# Phage tail protein minibinder: how substitutions changed a helical interface

The target is a phage tail protein, and the binder is a 67-residue helical minibinder. The site poses a mixed problem: a greasy surface made largely of leucine, with lysines and acids scattered around it and a polar loop at its edge. A binder has to bury nonpolar side chains there without stranding the charges nearby. Every structure and outcome here was computed, so a gain or loss means a predicted shift in binding that nobody has measured.

Target sequence: MLTINTNGKVLELKFGLGELNAVDKALGLEIEKINLGEGFEMLVPKLQTANPLALAKIIPALTLNQPGRPKTEDEVLEVLKAVKEQFGSLQAFCDAVLNEMKHHFLTQDLVKDIEVTVPTQTTVQ

Starting binder sequence: DSEAFDKYYKLLLSKDPINADLFAALKAKGMSDDDVYLLLNAAFQAKKNDSDEDKKSLKFLIKIFFD

On the target, Pro52, Leu53, Ala56, Leu77, Leu80 and Leu90 supplied most of the nonpolar surface. Lys81, Lys84 and Asp74 brought charge, and the loop residues Gly88 and Ser89 formed a polar edge. The starting binder covered this with helices 3 and 4. Phe60, Leu61, Ile64 and Phe65 on helix 4 made the nonpolar core, Leu38 on helix 3 met Ala50 and Leu90, and Asp34 and Asp35 reached the Ser89 edge. This was the first working design.

## 1. Phe60Met/Ile64Ala

Phe60Met/Ile64Ala in the binder is expected to lower affinity for the target. Both residues sit on helix 4. Phe60 had covered target Pro52, Leu53, Ala56, Leu77 and Leu80, while Ile64 rested against Leu80. The model gave no reliable bound arrangement for the variant. Alanine is much smaller than isoleucine, so a thinner nonpolar contact may have contributed, but the two substitutions were not separated. The working design stayed as it was.

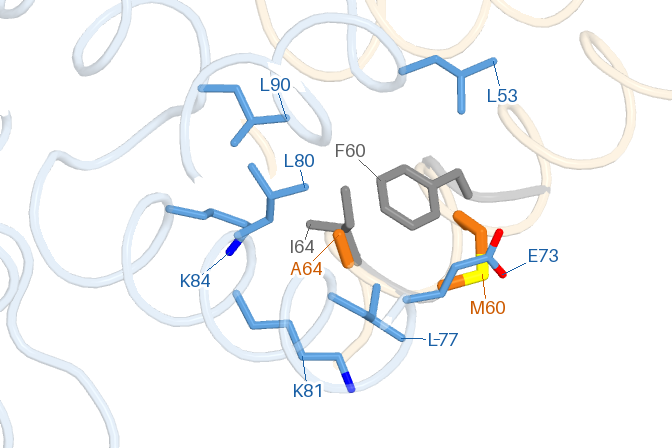
Phe60Met/Ile64Ala laid onto the earlier pose, with the old side chains gray, the new ones orange and target residues, including Leu53, Leu77 and Leu80, blue. Each close-up shows one of several predicted models, with close polar atoms joined by dashes; the text goes by what most predictions agree on, which may be fewer bonds.

## 2. Lys56Phe

Here's my read on Lys56Phe: probably a loss in affinity. Lys56, on helix 4, had lain against target Leu53. Phenylalanine might seem a natural partner for a leucine, yet the prediction offered no dependable pose. It swapped a charged side chain for a bulky nonpolar ring, which may suit this position poorly. Lys56 was kept.

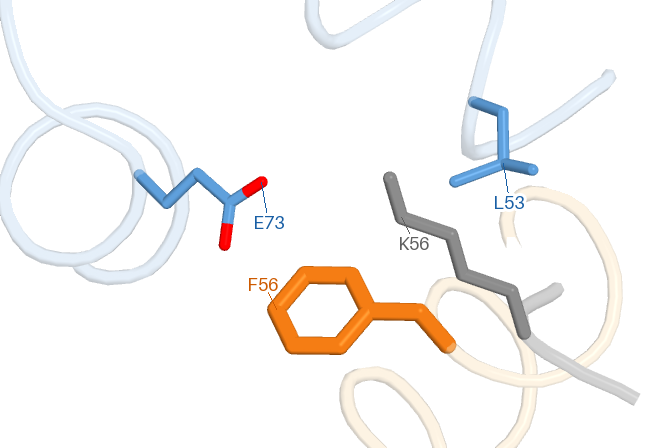
Lys56Phe laid onto the earlier pose, with target residues Leu53 and Glu73.

## 3. Ile64Met

The Ile64Met variant's engagement with the target likely fades. Ile64 had contacted target Leu80 from helix 4. Methionine is also nonpolar, but it is longer, unbranched and more flexible, and the variant's binding mode could not be modelled with confidence. The change of shape may matter here, since polarity hardly changed. Ile64 remained in the working design.

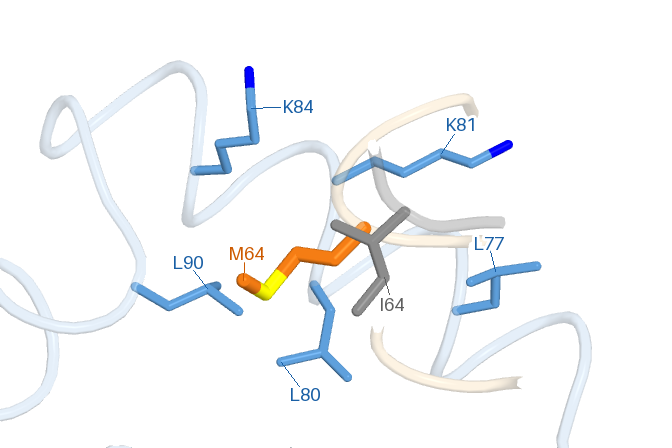
Ile64Met laid onto the earlier pose, with target residues including Leu77, Leu80 and Lys81.

## 4. Asp34Leu/Glu53Ala

Asp34Leu/Glu53Ala in the binder is expected to lower affinity for the target. On helix 3, Asp34 had hydrogen-bonded to target Ser89 and touched Gln91. Glu53, on helix 4, had only grazed Leu53. No trustworthy complex emerged for the variant. Leucine cannot replace the side-chain hydrogen bond to Ser89, a likely cost, though the pair leaves the share of each substitution open. Neither was carried forward.

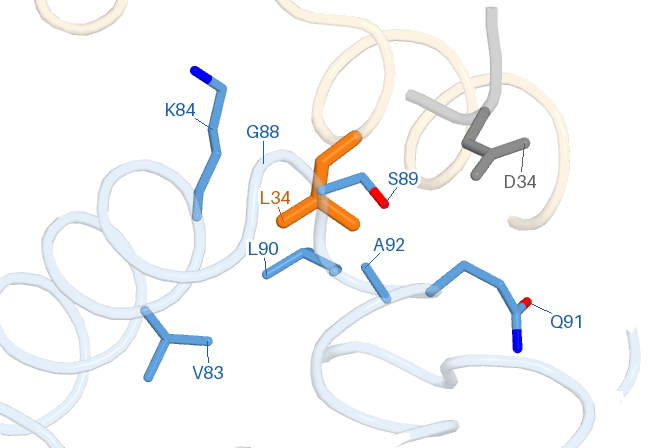
Asp34Leu laid onto the earlier pose, with target residues including Ser89, Leu90 and Gln91.

## 5. Tyr37Trp/Phe60Leu/Leu61Arg

Here's my read on Tyr37Trp/Phe60Leu/Leu61Arg: probably a loss in affinity. Tyr37, on helix 3, had no steady target contact. On helix 4, Phe60 spanned the patch from Pro52 to Leu80, and Leu61 met Pro52. The variant's placement on the target was too uncertain to read new contacts from. Arginine put a charge where a nonpolar side chain had faced proline, which may have hurt, but three changes arrived together. All three were dropped.

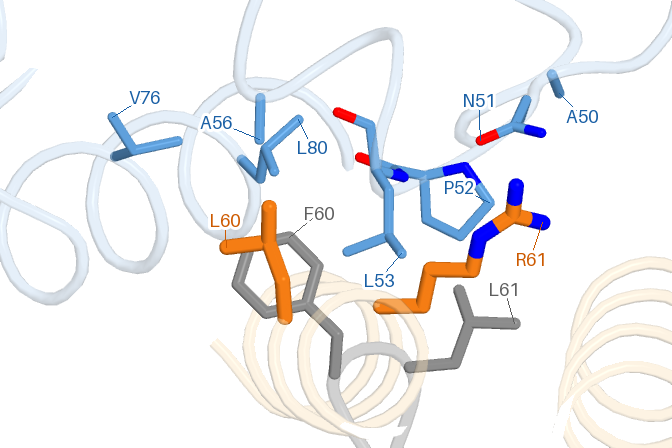
Phe60Leu and Leu61Arg laid onto the earlier pose, with target residues including Pro52, Leu53 and Leu80.

## 6. Leu38Lys/Ser57Leu

The Leu38Lys/Ser57Leu variant's engagement with the target likely fades. Leu38, on helix 3, had bridged target Ala50 and Leu90, while Ser57, on helix 4, sat against Leu53. The predicted complex lost its reliability. Lysine brings a charge into a nonpolar contact, a plausible penalty, but the larger side chain at position 57 could also have played a part. The working design kept Leu38 and Ser57.

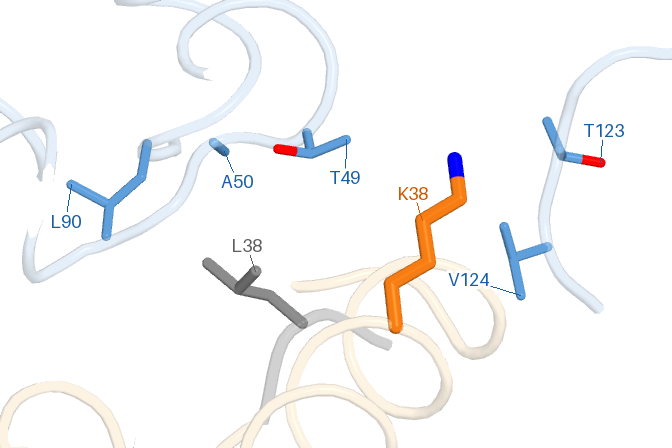
Leu38Lys laid onto the earlier pose, with target residues including Thr49, Ala50 and Leu90.

## 7. Lys15Gly/Ser57Arg

Lys15Gly/Ser57Arg in the binder is expected to lower affinity for the target. Lys15 sat in a loop without steady target contact, whereas Ser57 touched target Leu53 from helix 4. The model did not settle on a convincing pose. Arginine is far larger than serine and charged, so it may have crowded the contact with Leu53. Glycine's effect on the loop cannot be ruled out. Both original residues stayed.

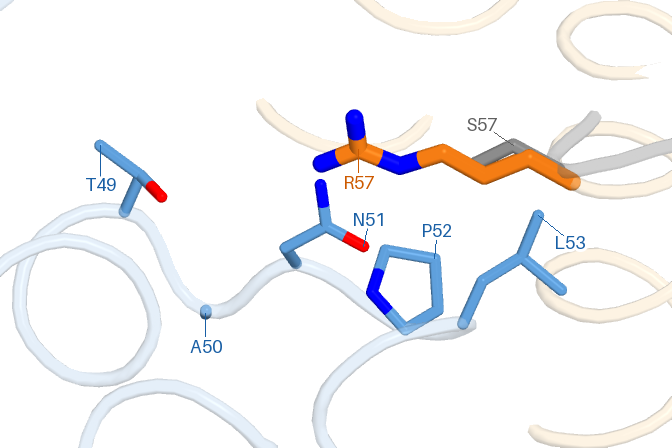
Ser57Arg laid onto the earlier pose, with target residues including Asn51, Pro52 and Leu53.

## 8. Ser32Ala/Leu38Ala/Phe60Glu

Here's my read on Ser32Ala/Leu38Ala/Phe60Glu: probably a loss in affinity. Ser32, in a loop, had marginal contact with target Gly88 and Ser89. Leu38 met Ala50 and Leu90, and Phe60 covered the leucine-rich patch. The variant had no dependable binding mode. It trimmed one nonpolar contact and put a negative charge into another, a combination likely to be costly, though the blame cannot be divided. The working design was unchanged.

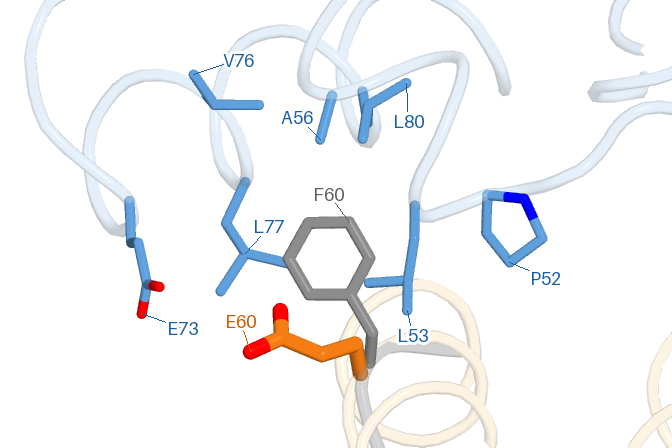
Phe60Glu laid onto the earlier pose, with target residues including Pro52, Leu53, Leu77 and Leu80.

## 9. Met31Leu/Lys63Arg

The Met31Leu/Lys63Arg variant's engagement with the target likely intensifies. Met31 had sat in a loop without steady contact, and as leucine it only brushed target Lys84. On helix 4, Lys63 had rested against Leu77. Arg63 kept that contact and added salt bridges to Glu73 and Asp74. Pairing a positive side chain with two acids plausibly helped, although Met31Leu came along with it. Ile64 also gained contact with Lys81. Both substitutions entered the working design.

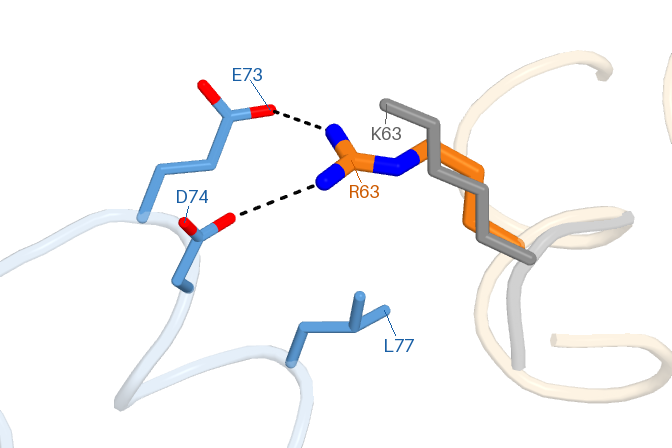
Lys63Arg in the modelled complex, with target residues Glu73, Asp74 and Leu77.

## 10. Lys56Glu/Phe60Leu

Lys56Glu/Phe60Leu in the binder is expected to raise affinity for the target. Glu56 still lay against target Leu53, as Lys56 had. Leu60 held on to Pro52 and Leu53 but gave up the contacts Phe60 had made with Ala56 and Leu80, and Ile64 lost its touch on Leu77. The contacts therefore do not explain the gain. They do show a smaller nonpolar side chain keeping part of the patch covered. Both substitutions were carried forward.

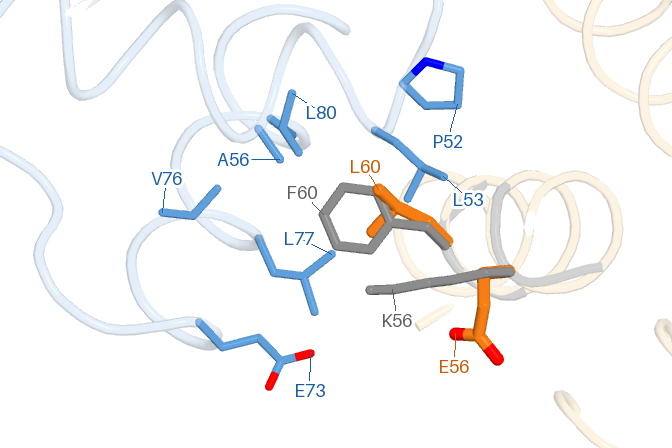
Lys56Glu and Phe60Leu in the modelled complex, with target residues including Pro52, Leu53 and Leu80.

## 11. Phe66Leu

Here's my read on Phe66Leu: probably a gain in affinity. Residue 66, near the end of helix 4, made no steady target contact before or after the change. Elsewhere, Asp34 lost its contact with target Gln91, which would not predict an improvement. The benefit may be indirect, perhaps through the binder's own packing, but the interface offers no proof. Since this was the only substitution, the predicted gain belongs to it. Leu66 joined the working design.

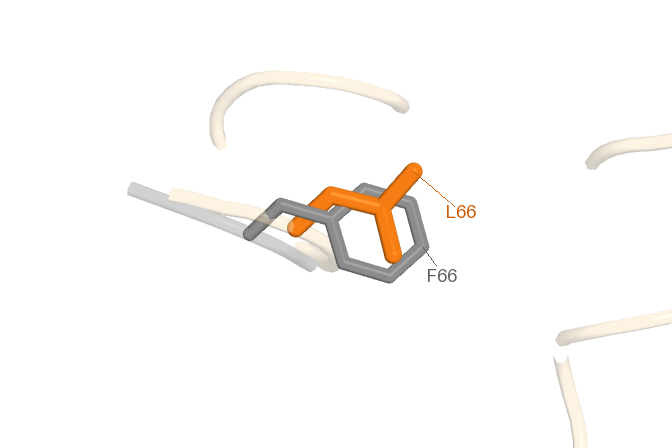
Phe66Leu in the modelled complex, where no target residue is close enough to be drawn.

## 12. Asp67Phe

The Asp67Phe variant's engagement with the target likely fades. Asp67 is the last residue, in the loop after helix 4, and in the working design it had only slight contact with target Lys81. Phe67 formed a hydrogen bond to Lys81 through its backbone, yet the variant still ranked lower. Losing a negative charge near a lysine may have outweighed that bond. Asp67 was retained.

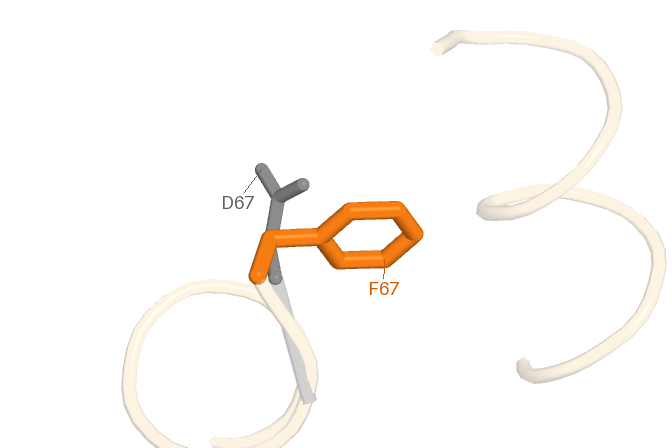
Asp67Phe in the modelled complex, where no target residue is close enough to be drawn.

## 13. Ile18Lys/Ser57Lys

Ile18Lys/Ser57Lys in the binder is expected to lower affinity for the target, and by a large margin. Ile18 sat in a loop away from any steady target contact, while Ser57 again lay against target Leu53. The variant yielded no reliable pose. A long, charged side chain in place of a small serine may have disturbed the Leu53 contact, but Ile18Lys could have contributed by unsettling the binder itself. Neither substitution was kept.

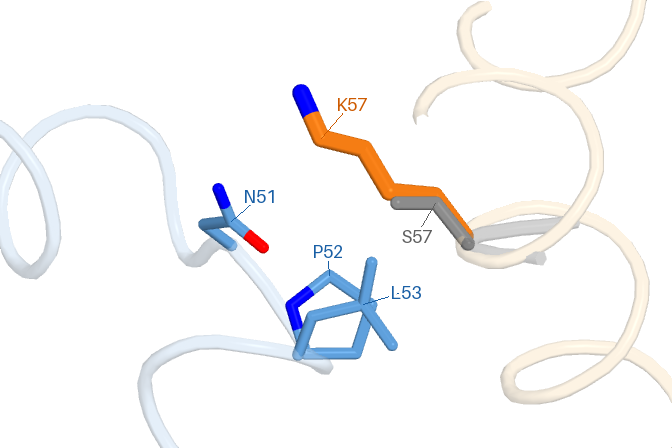
Ser57Lys in the variant's model, with target residues Asn51, Pro52 and Leu53.

## 14. Asp1Ser/Ala20Glu/Glu53Tyr

Here's my read on Asp1Ser/Ala20Glu/Glu53Tyr: probably a gain in affinity. Residue 1, in the leading loop, and residue 20, on helix 2, had no steady target contact before or after. At position 53, on helix 4, glutamate had made only faint contact with target Lys46 and Leu53. Tyr53 settled against Leu53 and hydrogen-bonded to Asn51. Tyrosine's mix of aromatic surface and polar hydroxyl plausibly suits that pair, though the other two changes may have helped. All three were carried forward.

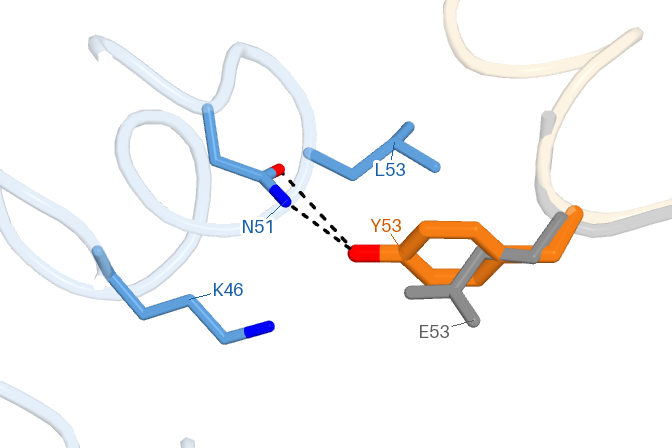
Glu53Tyr in the modelled complex, with target residues Lys46, Asn51 and Leu53.

## 15. Asp33Thr/Phe65Gln

The Asp33Thr/Phe65Gln variant's engagement with the target likely fades, with a large predicted loss. Asp33, on helix 3, had no steady target contact. Phe65, on helix 4, had lain across target Lys84 and Leu90. No believable bound pose survived. Glutamine is polar and lacks the aromatic surface of phenylalanine, so weaker nonpolar contact is a likely factor, though Asp33Thr was not tested apart. The working design kept both original residues.

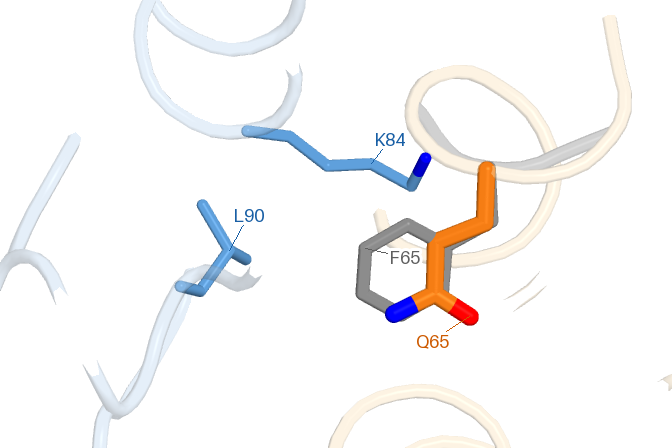
Phe65Gln in the variant's model, with target residues Lys84 and Leu90.

## 16. Phe23Leu/Asp34Glu/Tyr53Leu

Phe23Leu/Asp34Glu/Tyr53Leu in the binder is expected to lower affinity for the target. Phe23, on helix 2, had no steady target contact, and neither did its replacement. Asp34 had been touching Gln91; Glu34 instead contacted and hydrogen-bonded to Ser89. Leu53 kept the contact with target Leu53 but lost the hydrogen bond to Asn51, which leucine's side chain cannot make. That loss may have counted, but the three changes remain entangled. None was adopted.

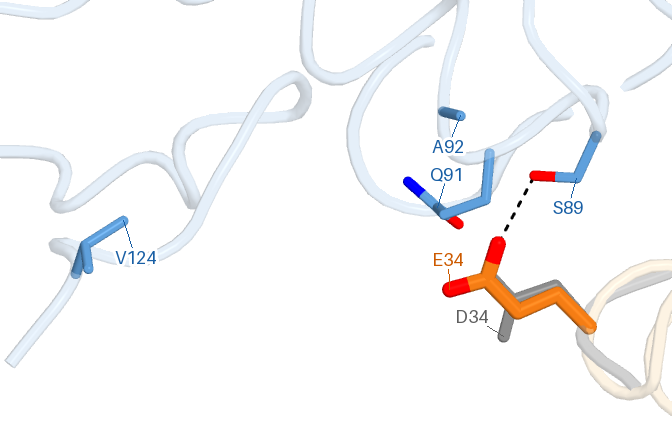
Asp34Glu in the modelled complex, with target residues including Ser89 and Gln91.

## 17. Ser32Arg/Leu60Ala/Leu61Gln

Here's my read on Ser32Arg/Leu60Ala/Leu61Gln: probably a loss in affinity, and a large one. Ser32 had faint contact with target Gly88 and Ser89. Leu60 covered Pro52, Leu53 and Leu80, and Leu61 met Pro52. The model lost a clear binding mode. Alanine offers less nonpolar surface and glutamine adds polarity, so the core of the interface probably suffered, with no way to rank the three contributions. The working design stood.

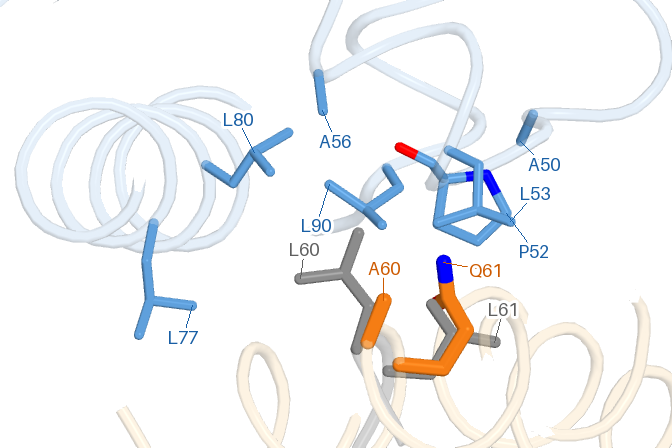
Leu60Ala and Leu61Gln laid onto the earlier pose, with target residues including Pro52, Leu53 and Leu80.

## 18. Leu61Ile

The Leu61Ile variant's engagement with the target likely fades, again by a large margin. Leu61 had met target Pro52 from helix 4. Isoleucine has the same size and is just as nonpolar, differing in where its side chain branches, yet the predicted pose became unreliable. Shape may therefore matter at this position as well as greasiness. With only one substitution made, the predicted loss is its own. Leu61 was kept.

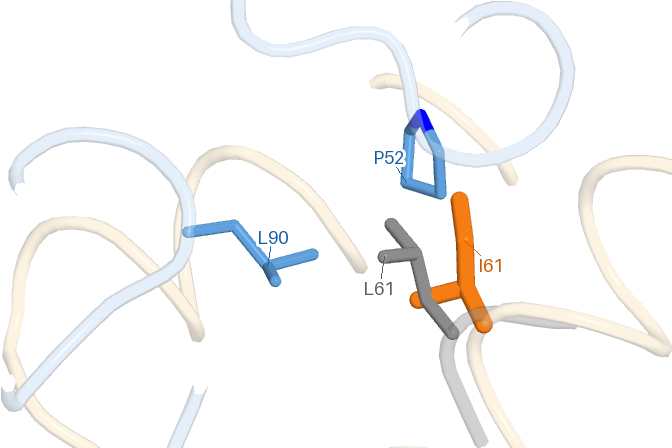
Leu61Ile in the variant's model, with target residues Pro52 and Leu90.

## 19. Asp34Glu/Phe65Met

Asp34Glu/Phe65Met in the binder is expected to lower affinity for the target. Glu34 exchanged contact with target Gln91 for a hydrogen bond to Ser89. Met65 retained both of Phe65's partners, Lys84 and Leu90, while Ile64 moved its contact from Lys81 to Leu90. The list of contacts looks nearly as good as before and does not account for the drop. Loss of the aromatic ring is one possible factor. Neither substitution was carried forward.

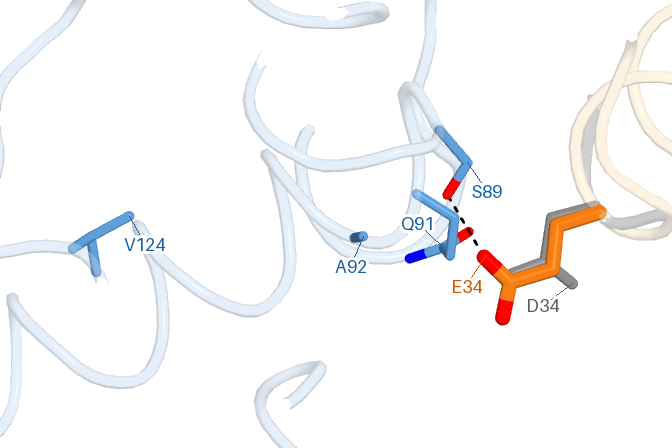
Asp34Glu in the modelled complex, with target residues including Ser89 and Gln91.

## The best design and what this target wants

The best design was variant 14. It carried Asp1Ser, Ala20Glu, Met31Leu, Glu53Tyr, Lys56Glu, Phe60Leu, Lys63Arg and Phe66Leu, and was predicted to bind far better than the start, with a confidently modelled interface.

Final binder sequence: SSEAFDKYYKLLLSKDPINEDLFAALKAKGLSDDDVYLLLNAAFQAKKNDSDYDKESLKLLIRIFLD

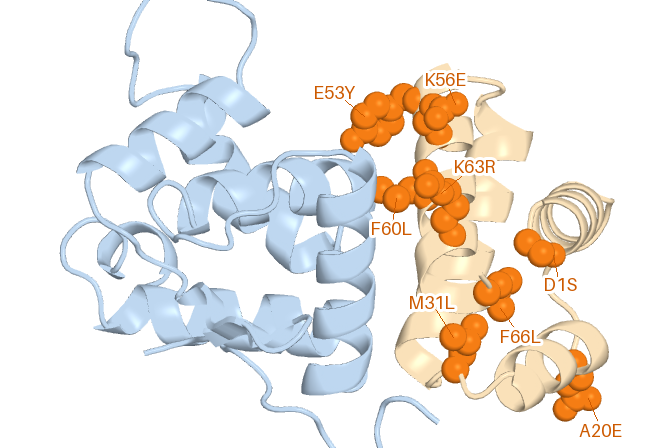
The whole final complex, with the target pale blue, the binder pale orange and the side chains that differ from the start shown as orange spheres.

The predictions favor a nonpolar face on helix 4, set against target Pro52, Leu53, Leu77, Leu80 and Leu90. Binder position 61 should stay leucine: arginine, glutamine and isoleucine all came with losses, and isoleucine did so alone. Position 64 favors isoleucine over methionine. Position 60 seems to need a sizeable nonpolar side chain; leucine worked in one combination but not in another, while variants with methionine, alanine or glutamate there fared worse. Phenylalanine looks best at 65, although both replacements were tested alongside other changes.

Around that core, the predictions favor side chains matched to their neighbors. Arginine at 63 can pair with target Asp74 while still covering Leu77. Tyrosine at 53 can reach both Asn51 and Leu53. Serine at 57 is worth keeping, since variants with leucine, arginine or lysine there all lost ground, though never with that change alone. Position 56 accepted glutamate in a winning pair, but phenylalanine alone was unfavorable.

On helix 3, leucine at 38 suits target Ala50 and Leu90, and variants with lysine or alanine there did worse, again in company with other changes. Aspartate at 34 looks the safer choice, even though glutamate could still hydrogen-bond to Ser89; it too was never varied alone. Asp35, which hydrogen-bonds to the backbone of Leu90, was never varied at all, so its importance remains untested.

What to avoid, then, is charge or lost bulk in the nonpolar core and, more tentatively, large side chains at position 57. Contact lists also deserve caution: Phe66Leu was predicted to help without touching the target, and other variants kept most of their contacts yet ranked lower.